The target was the BolA-like protein from Metakinetoplastina.

Target sequence: MFRMTRLRMAITAADIEAKLRNSEKLKPVHGVKVVDVSGGCGSFFNITVTSAAFRDRSLVQQHRLVNEVLKGEIPLIHGFSLTTKVE

Starting nanobody, numbered sequentially like the target: EVQLVESGGGLVQPGGSLRLSCTASGMIFGIIEMGWYRQAPGNQRELAATIDSDGVITYADSVKGRFTISRDKNTVYLQMNSLKPEDTAVYYCHLFALINSETARFYWGQGTQVTVSS

In silico complex, binder last:
């Protein structure tokens, strides 16, 4: 008997980085650092985003903007820590 | 450390109501967003409702008009009315919060089962 098992693809640090760098909401992006801190399992990430889009926004608003960009990824991961910077 | 304590799930007949609550405790520098996601058997976890620090609310289309989210400080509530069998799922509280003056972190609750069945 031949059985196809659907495996869920783990979200990678590269997937998250690409999402952040290519976001129209975060342009211009000056830097993105994403580290999988779950030992490569794709379950928890440390994220730093540097973007001019954060200028004149409160810290809460900056983090909210990133959360909105990553809304598709959030249900697939255990969590993340996020630091935002303007420059 | 941050903890989420959920309550209010259970078994209810179609057309019934339930109210979920979730309280965040621990060292929280500021709440950015709270809410609920849900996961039915065999499905991915999906957004049900969120409320942010400005009071902006987002609902999934499937629950609009039936569910009402609200927040009082560190506690978020989900009033679920006109429940349907399709609403059967584990409901996970989520919290996005600043844990210090520069870093935010995302948290999930342990989940509470909601079952809508006659």

All structures and outcomes described here were computed by a model, and none was measured in an experiment.

The first trial made F96→S/L98→P in the binder's CDR3. F96 had packed against the target's H63, N67 and F80, and L98 against H63. With these changes, the binder was predicted to bind less strongly, and the starting sequence remained the working design. No reliable pose emerged. Losing the aromatic ring or constraining the loop with proline could each have been responsible.

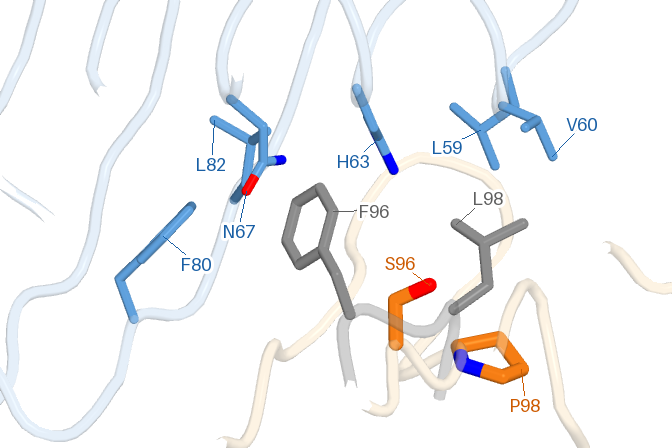
F96→S/L98→P near target H63, N67 and F80, with old side chains in gray, new ones in orange and target residues in blue. Each close-up shows one of several predicted models, with close polar atoms joined by dashes; a bond that most other predictions lack is treated as absent in the text.

In CDR2, S53→D/D54→Q replaced a serine that grazed the target's V60 and R64 and an aspartate that formed a salt bridge with R64. Relative to the working design, the pair seemed to leave predicted complex formation about the same, and it was not kept. Q54 only brushed Q61 and R64, while D53 packed on V60 and took over the salt bridge. Moving the negative charge along by one residue apparently served R64 about as well.

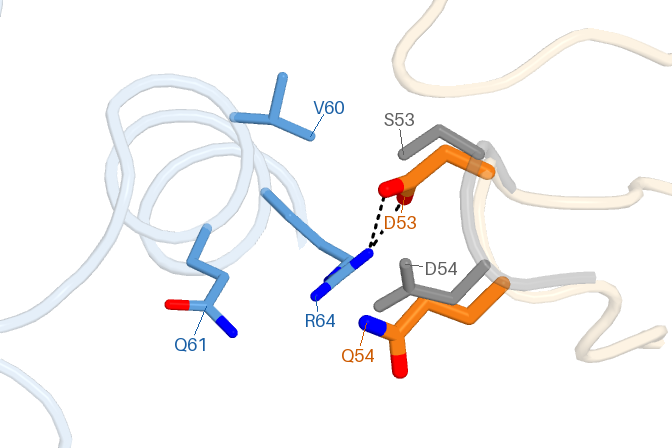
S53→D/D54→Q beside target V60, Q61 and R64.

E102→H/T103→Y altered CDR3, where E102 lightly touched the target's H63 and L82 to T84, and T103 hydrogen-bonded to T83. Per the model, recognition of the target probably stayed much as it was, so the working design stood. H102 remained peripheral, Y103 packed on T83, and the binder's L98 picked up V60. The added packing may have offset the lost hydrogen bond.

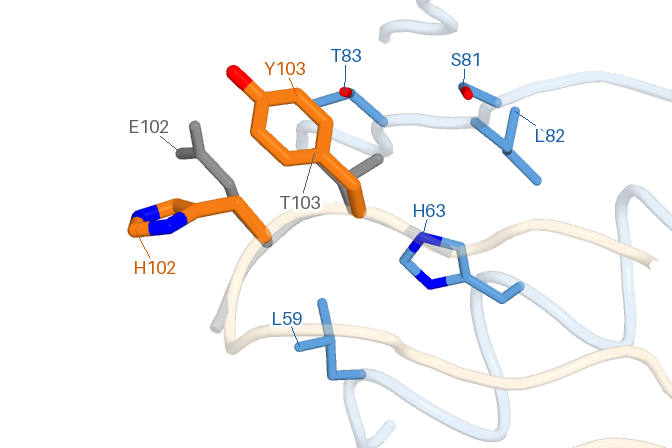
E102→H/T103→Y with target H63, L82 and T83.

Next came I32→R/A104→D. I32, in CDR1, lay against the target's helical residues V60, H63 and R64. A104, in CDR3, packed on H63 and made a backbone hydrogen bond with the strand residue L82. Binding was predicted to be far weaker, and both changes were dropped. The model could not place this binder with confidence. An arginine might have repelled R64, or an aspartate might have been costly to bury beside H63, but the trial did not separate the two.

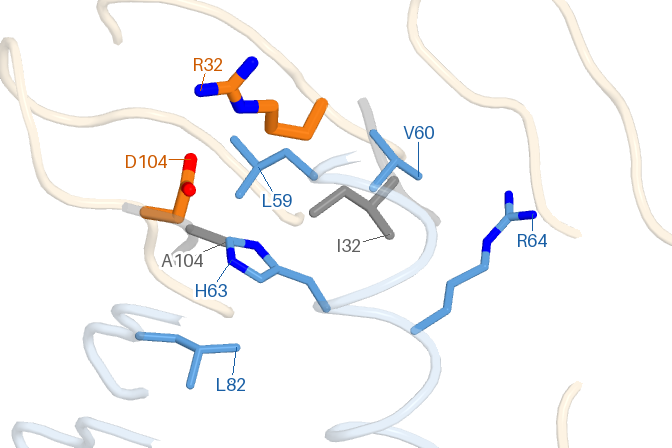
I32→R/A104→D near target V60, H63, R64 and L82.

D52→E/R105→M lengthened a CDR2 acid that packed and formed a salt bridge with the target's R64, and replaced a CDR3 arginine that lay on target F44 and hydrogen-bonded to S81. The pair appeared to disfavor the modelled complex and was discarded. E52 kept the R64 interactions, while M105 packed on F44 and S81 without the hydrogen bond. The binder's W108 also lost its packing on H78 and its bond to the I77 backbone, suggesting that the disturbance had spread along the interface.

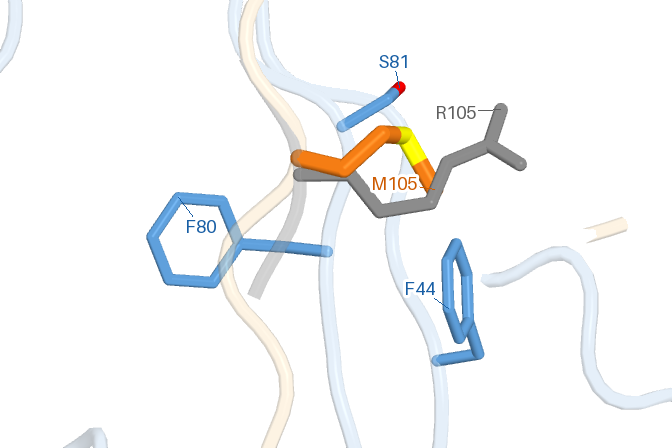
R105→M beside target F44, F80 and S81.

L98→V/A104→S involved two CDR3 residues that both packed on the target's H63. According to the model, this probably enhanced recognition, and the variant became the working design. V98 merely skimmed L59 and V60. S104 kept alanine's packing and its backbone bond to L82, and added a hydrogen bond to H63. A small hydroxyl group plausibly suited this spot beside the imidazole ring, although the gain could be credited only to the pair.

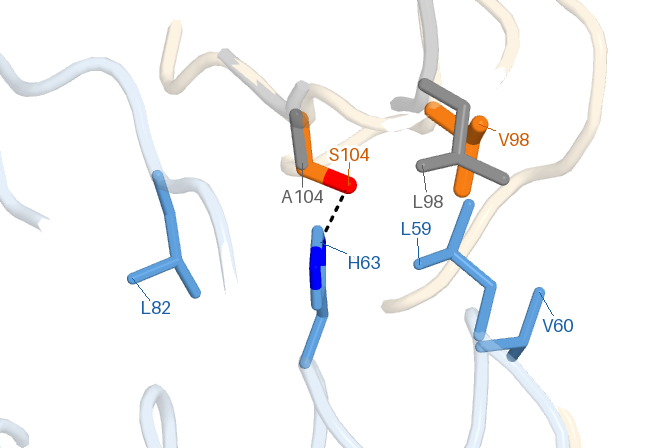
L98→V/A104→S with target L59, V60, H63 and L82.

F96→L was tried alone, at a point when the ring contacted the target's H63, N67, F80 and L82. The edited binder was expected to bind less strongly than the working design, so phenylalanine stayed. Leucine reached only N67. Hydrophobicity alone seemed insufficient here, probably because it took a broad ring to span the gap between the target's helix and strand.

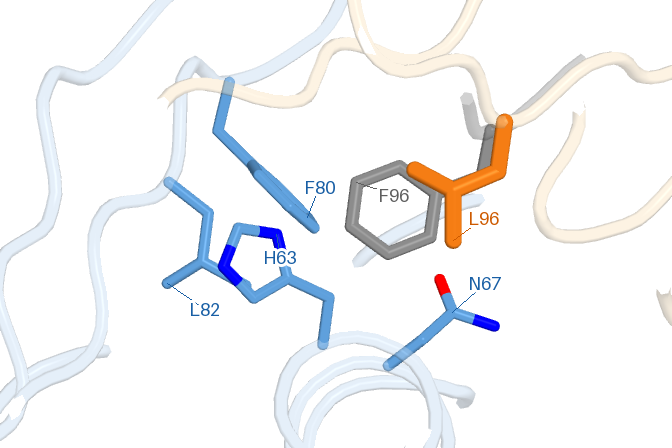
F96→L among target H63, N67, F80 and L82.

S101→P/E102→T changed two CDR3 residues at the margin: S101 grazed the target's L59, and E102 grazed L59, H63 and L82 to T84. Computed complex formation seemed essentially unaffected, and the pair was not adopted. The new residues made the same glancing contacts, which suggested that the target asked little of these side chains.

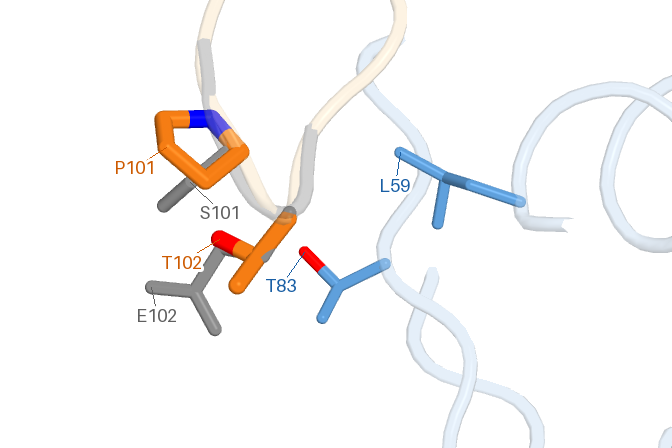
S101→P/E102→T near target L59 and T83.

S104→K replaced the serine that packed against and hydrogen-bonded to the target's H63 while its backbone paired with L82. In the model, this probably impaired recognition severely, and serine was retained. No dependable complex was obtained. A long, charged side chain presumably fitted poorly where the binder's backbone ran so close to the target.

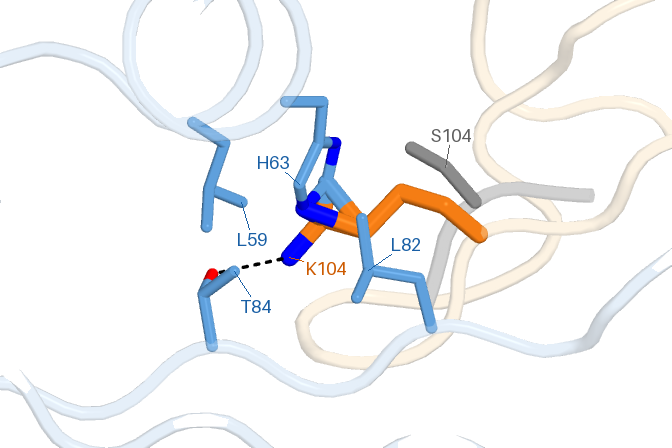
S104→K near target L59, H63, L82 and T84.

F106→L altered a CDR3 residue that packed on the target's I74 and F80 and made a backbone hydrogen bond with F80. With this change, the binder was predicted to bind much more strongly, and it became the working design. Leucine kept those contacts and added I77 and G79, although the binder's D52 lost its salt bridge with R64. The smaller, branched side chain probably settled more easily into this hydrophobic patch than a rigid ring.

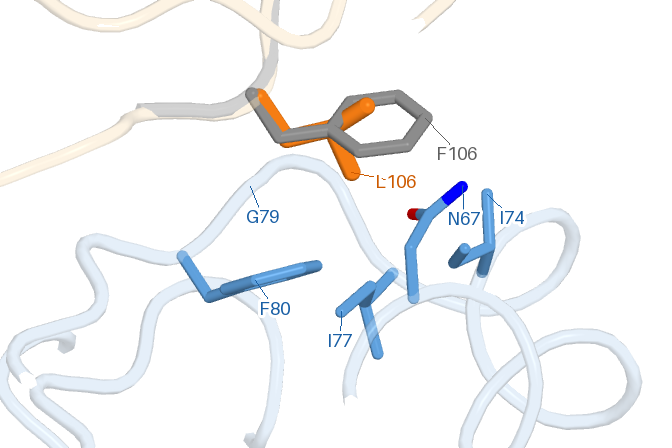
F106→L among target I74, I77, G79 and F80.

V98→M lengthened a side chain that by now packed on the target's L59. Against the working design, it seemed to make little difference to predicted complex formation, and valine stayed. Methionine reached H63 as well, the binder's D52 regained its salt bridge, and the E102 backbone bonded to H63. However, the binder's F96 lost target L82 and its L106 lost I77, so gains and losses may have cancelled.

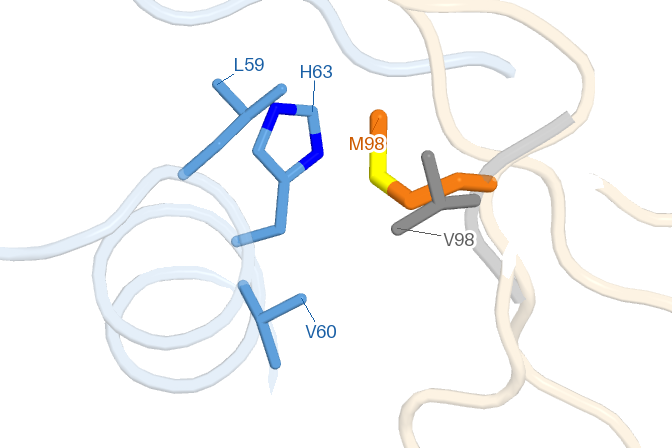
V98→M beside target L59, V60 and H63.

F96→D/S101→D put acids in place of the ring lying on the target's H63, N67, F80 and L82 and the serine skimming L59. The model indicated that recognition was probably greatly impaired, and neither change was kept. D101 stayed marginal. D96 hydrogen-bonded to N67 but made none of the ring's packing contacts, and the binder's E33 lost its own bond to N67. Given the earlier leucine result, the missing ring was the likelier cause.

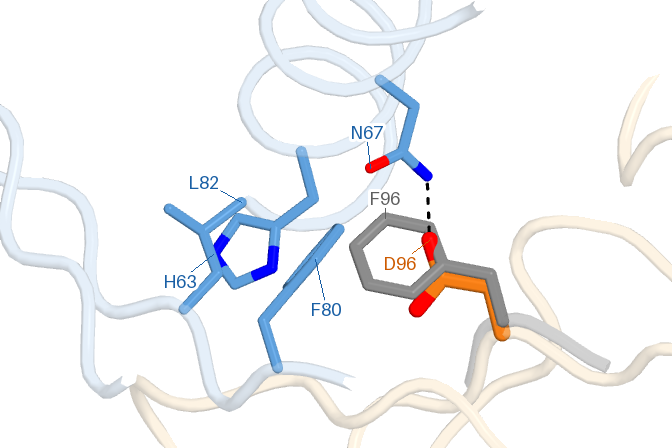
F96→D among target H63, N67, F80 and L82.

I32→V/D54→N shortened the residue packed on the target's H63 and R64, and neutralized an aspartate paired with R64. The resulting binder was predicted to bind far less strongly and was set aside. V32 packed on V60 instead, and N54 had no stable contact. The binder's D52, E33 and Y37 lost contacts with R64, N67 and P75, respectively, while new ones appeared elsewhere, as if the binder had shifted. Unlike in the second trial, no neighboring acid was added to replace D54, though the shorter residue 32 could also have contributed.

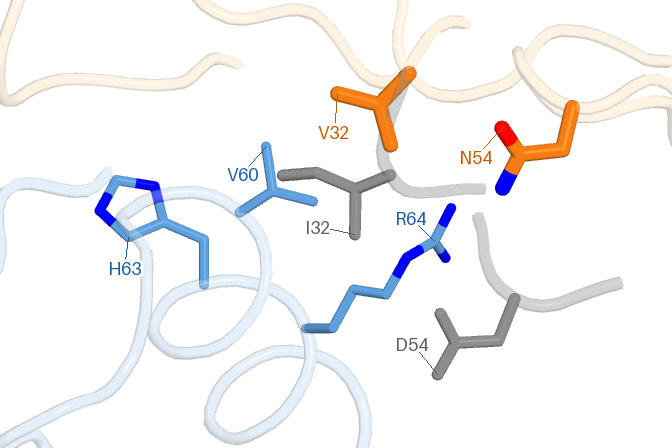
I32→V/D54→N with target V60, H63 and R64.

R105→H replaced an arginine that now only brushed the target's F44, F80 and S81. Relative to the working design, it seemed to disfavor complex formation in the prediction, so arginine remained. Histidine packed on S81 and hydrogen-bonded to it. The contacts did not explain this outcome.

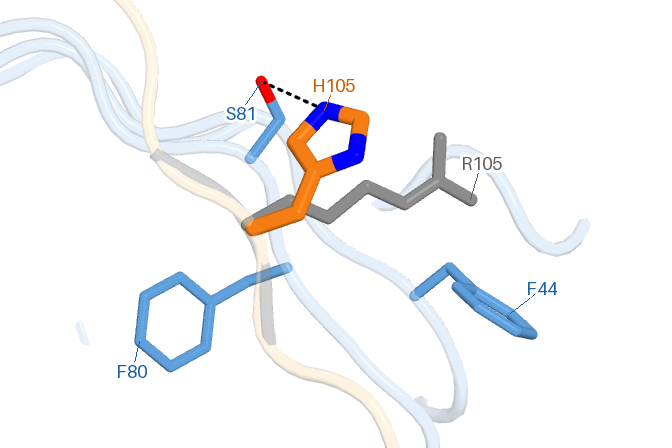
R105→H beside target F44, F80 and S81.

S104→W returned to the serine bonded to the target's H63 and L82. Per the model, tryptophan probably harmed recognition badly, and it was rejected. It kept the backbone bond and spread over L59, Q62, H63, L82 and T84, but could not preserve the hydrogen bond to H63. The binder's I32 and D52 no longer packed on R64, and its E33 let go of N67. The bulky ring seemed to have gained its contacts by displacing the rest of the binder.

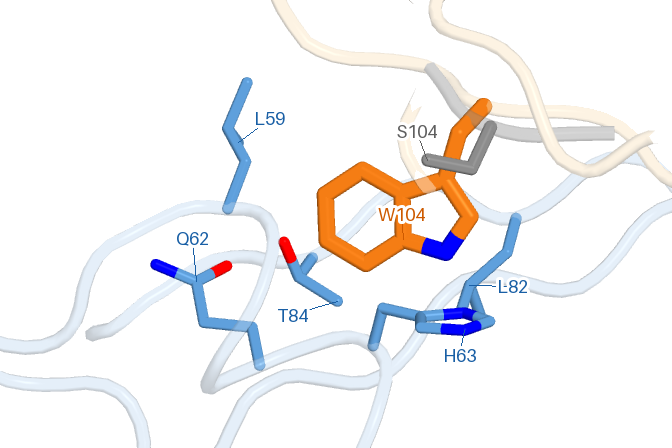
S104→W among target L59, Q62, H63, L82 and T84.

E33→D/R105→Y shortened the CDR1 glutamate that hydrogen-bonded to the target's N67 and again replaced the arginine lying loosely by F44, F80 and S81. Weaker binding was predicted, and the working design was unchanged. D33 scarcely reached N67, and Y105 packed on S81. The lost bond may have mattered, but every variant lacking R105 had fared worse, so either change could have been responsible.

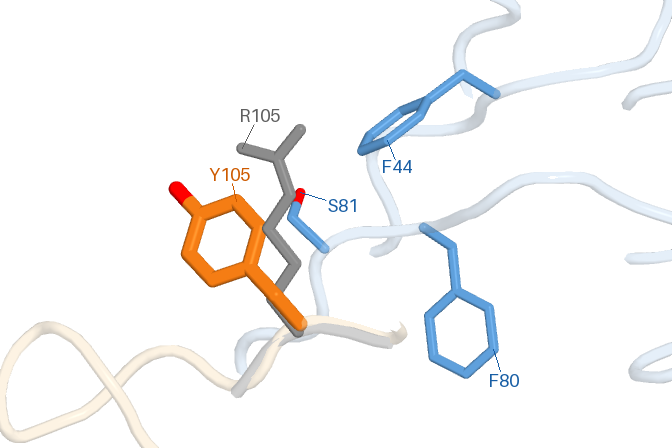
R105→Y beside target F44, F80 and S81.

L106→Y replaced the leucine nestled against the target's I74, I77, G79 and F80. It appeared to disfavor the computed complex strongly, and leucine stayed. Tyrosine kept the backbone bond to F80 and reached N67 with both packing and a hydrogen bond, but it lost I77, as did the binder's W108. Like phenylalanine, it was probably too bulky or rigid for this patch, and the polar contact did not compensate.

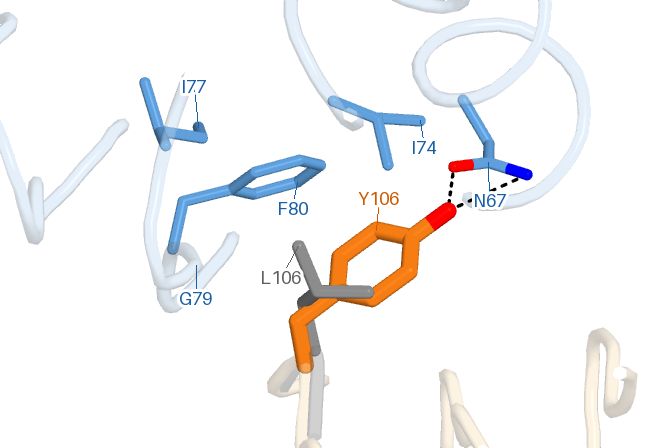
L106→Y among target N67, I74, I77, G79 and F80.

V98→F placed a ring where valine packed on the target's L59. The model suggested that this probably enhanced recognition, and it was carried forward. F98 covered L59, V60 and H63, and the binder's D52 recovered its salt bridge with R64. The binder gave up the contacts of I32 with R64, E33 with N67 and F96 with H63. A broad, rigid ring probably covered this face of the helix better than short valine or flexible methionine.

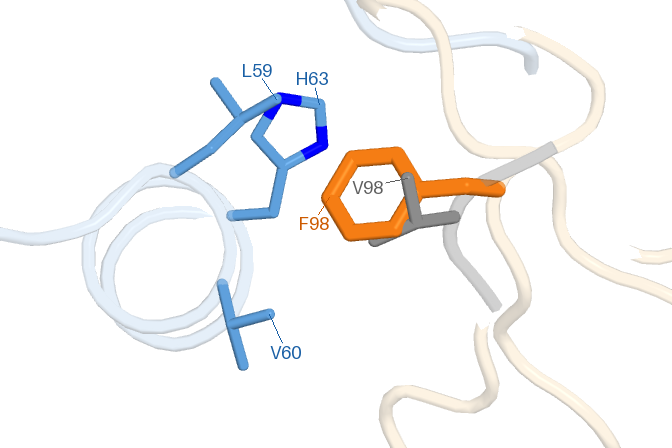
V98→F against target L59, V60 and H63.

This was the best design overall. It differed from the start by L98→F/A104→S/F106→L, had a confidently modelled interface and was predicted to bind far more strongly.

Final sequence: EVQLVESGGGLVQPGGSLRLSCTASGMIFGIIEMGWYRQAPGNQRELAATIDSDGVITYADSVKGRFTISRDKNTVYLQMNSLKPEDTAVYYCHLFAFINSETSRLYWGQGTQVTVSS

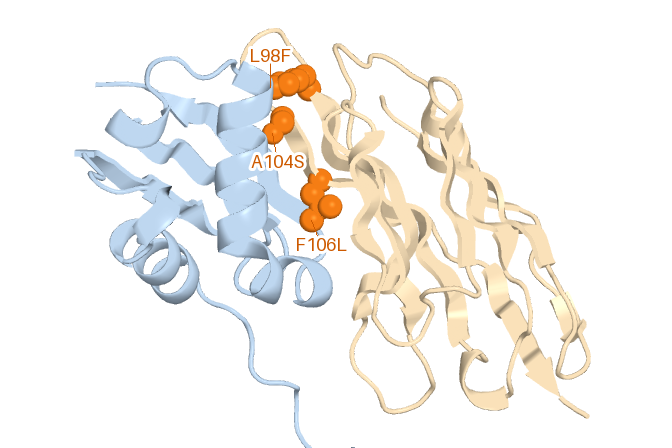
The final complex, with the target in pale blue, the binder in pale orange and the side chains that differ from the start as orange spheres.

The predictions favored a binder whose CDR3 paired with the target's strand, through backbone bonds from residue 104 to L82 and from 106 to F80, while covering the adjacent helix. They preferred phenylalanine at binder position 96, against N67, I74 and F80, and at 98, over L59, V60 and H63. Position 104 did best with a small residue, particularly serine bonded to H63, and 106 with leucine. Acidic CDR2 residues suited the target's R64, and I32 against H63 and R105 were best left alone. The binder's framework residues Y37, Q44, R45 and W108, never varied, met the target's I74 to H78 stretch, while binder positions 101 to 103 tolerated the substitutions tried in otherwise unchanged designs.

The modelled results argued against large or charged residues at binder position 104, aromatic rings at 106, smaller residues at 96, and removing charge opposite the target's R64 without replacing it. Extra contacts alone were a poor guide, since several side chains that gained them were still predicted to weaken binding.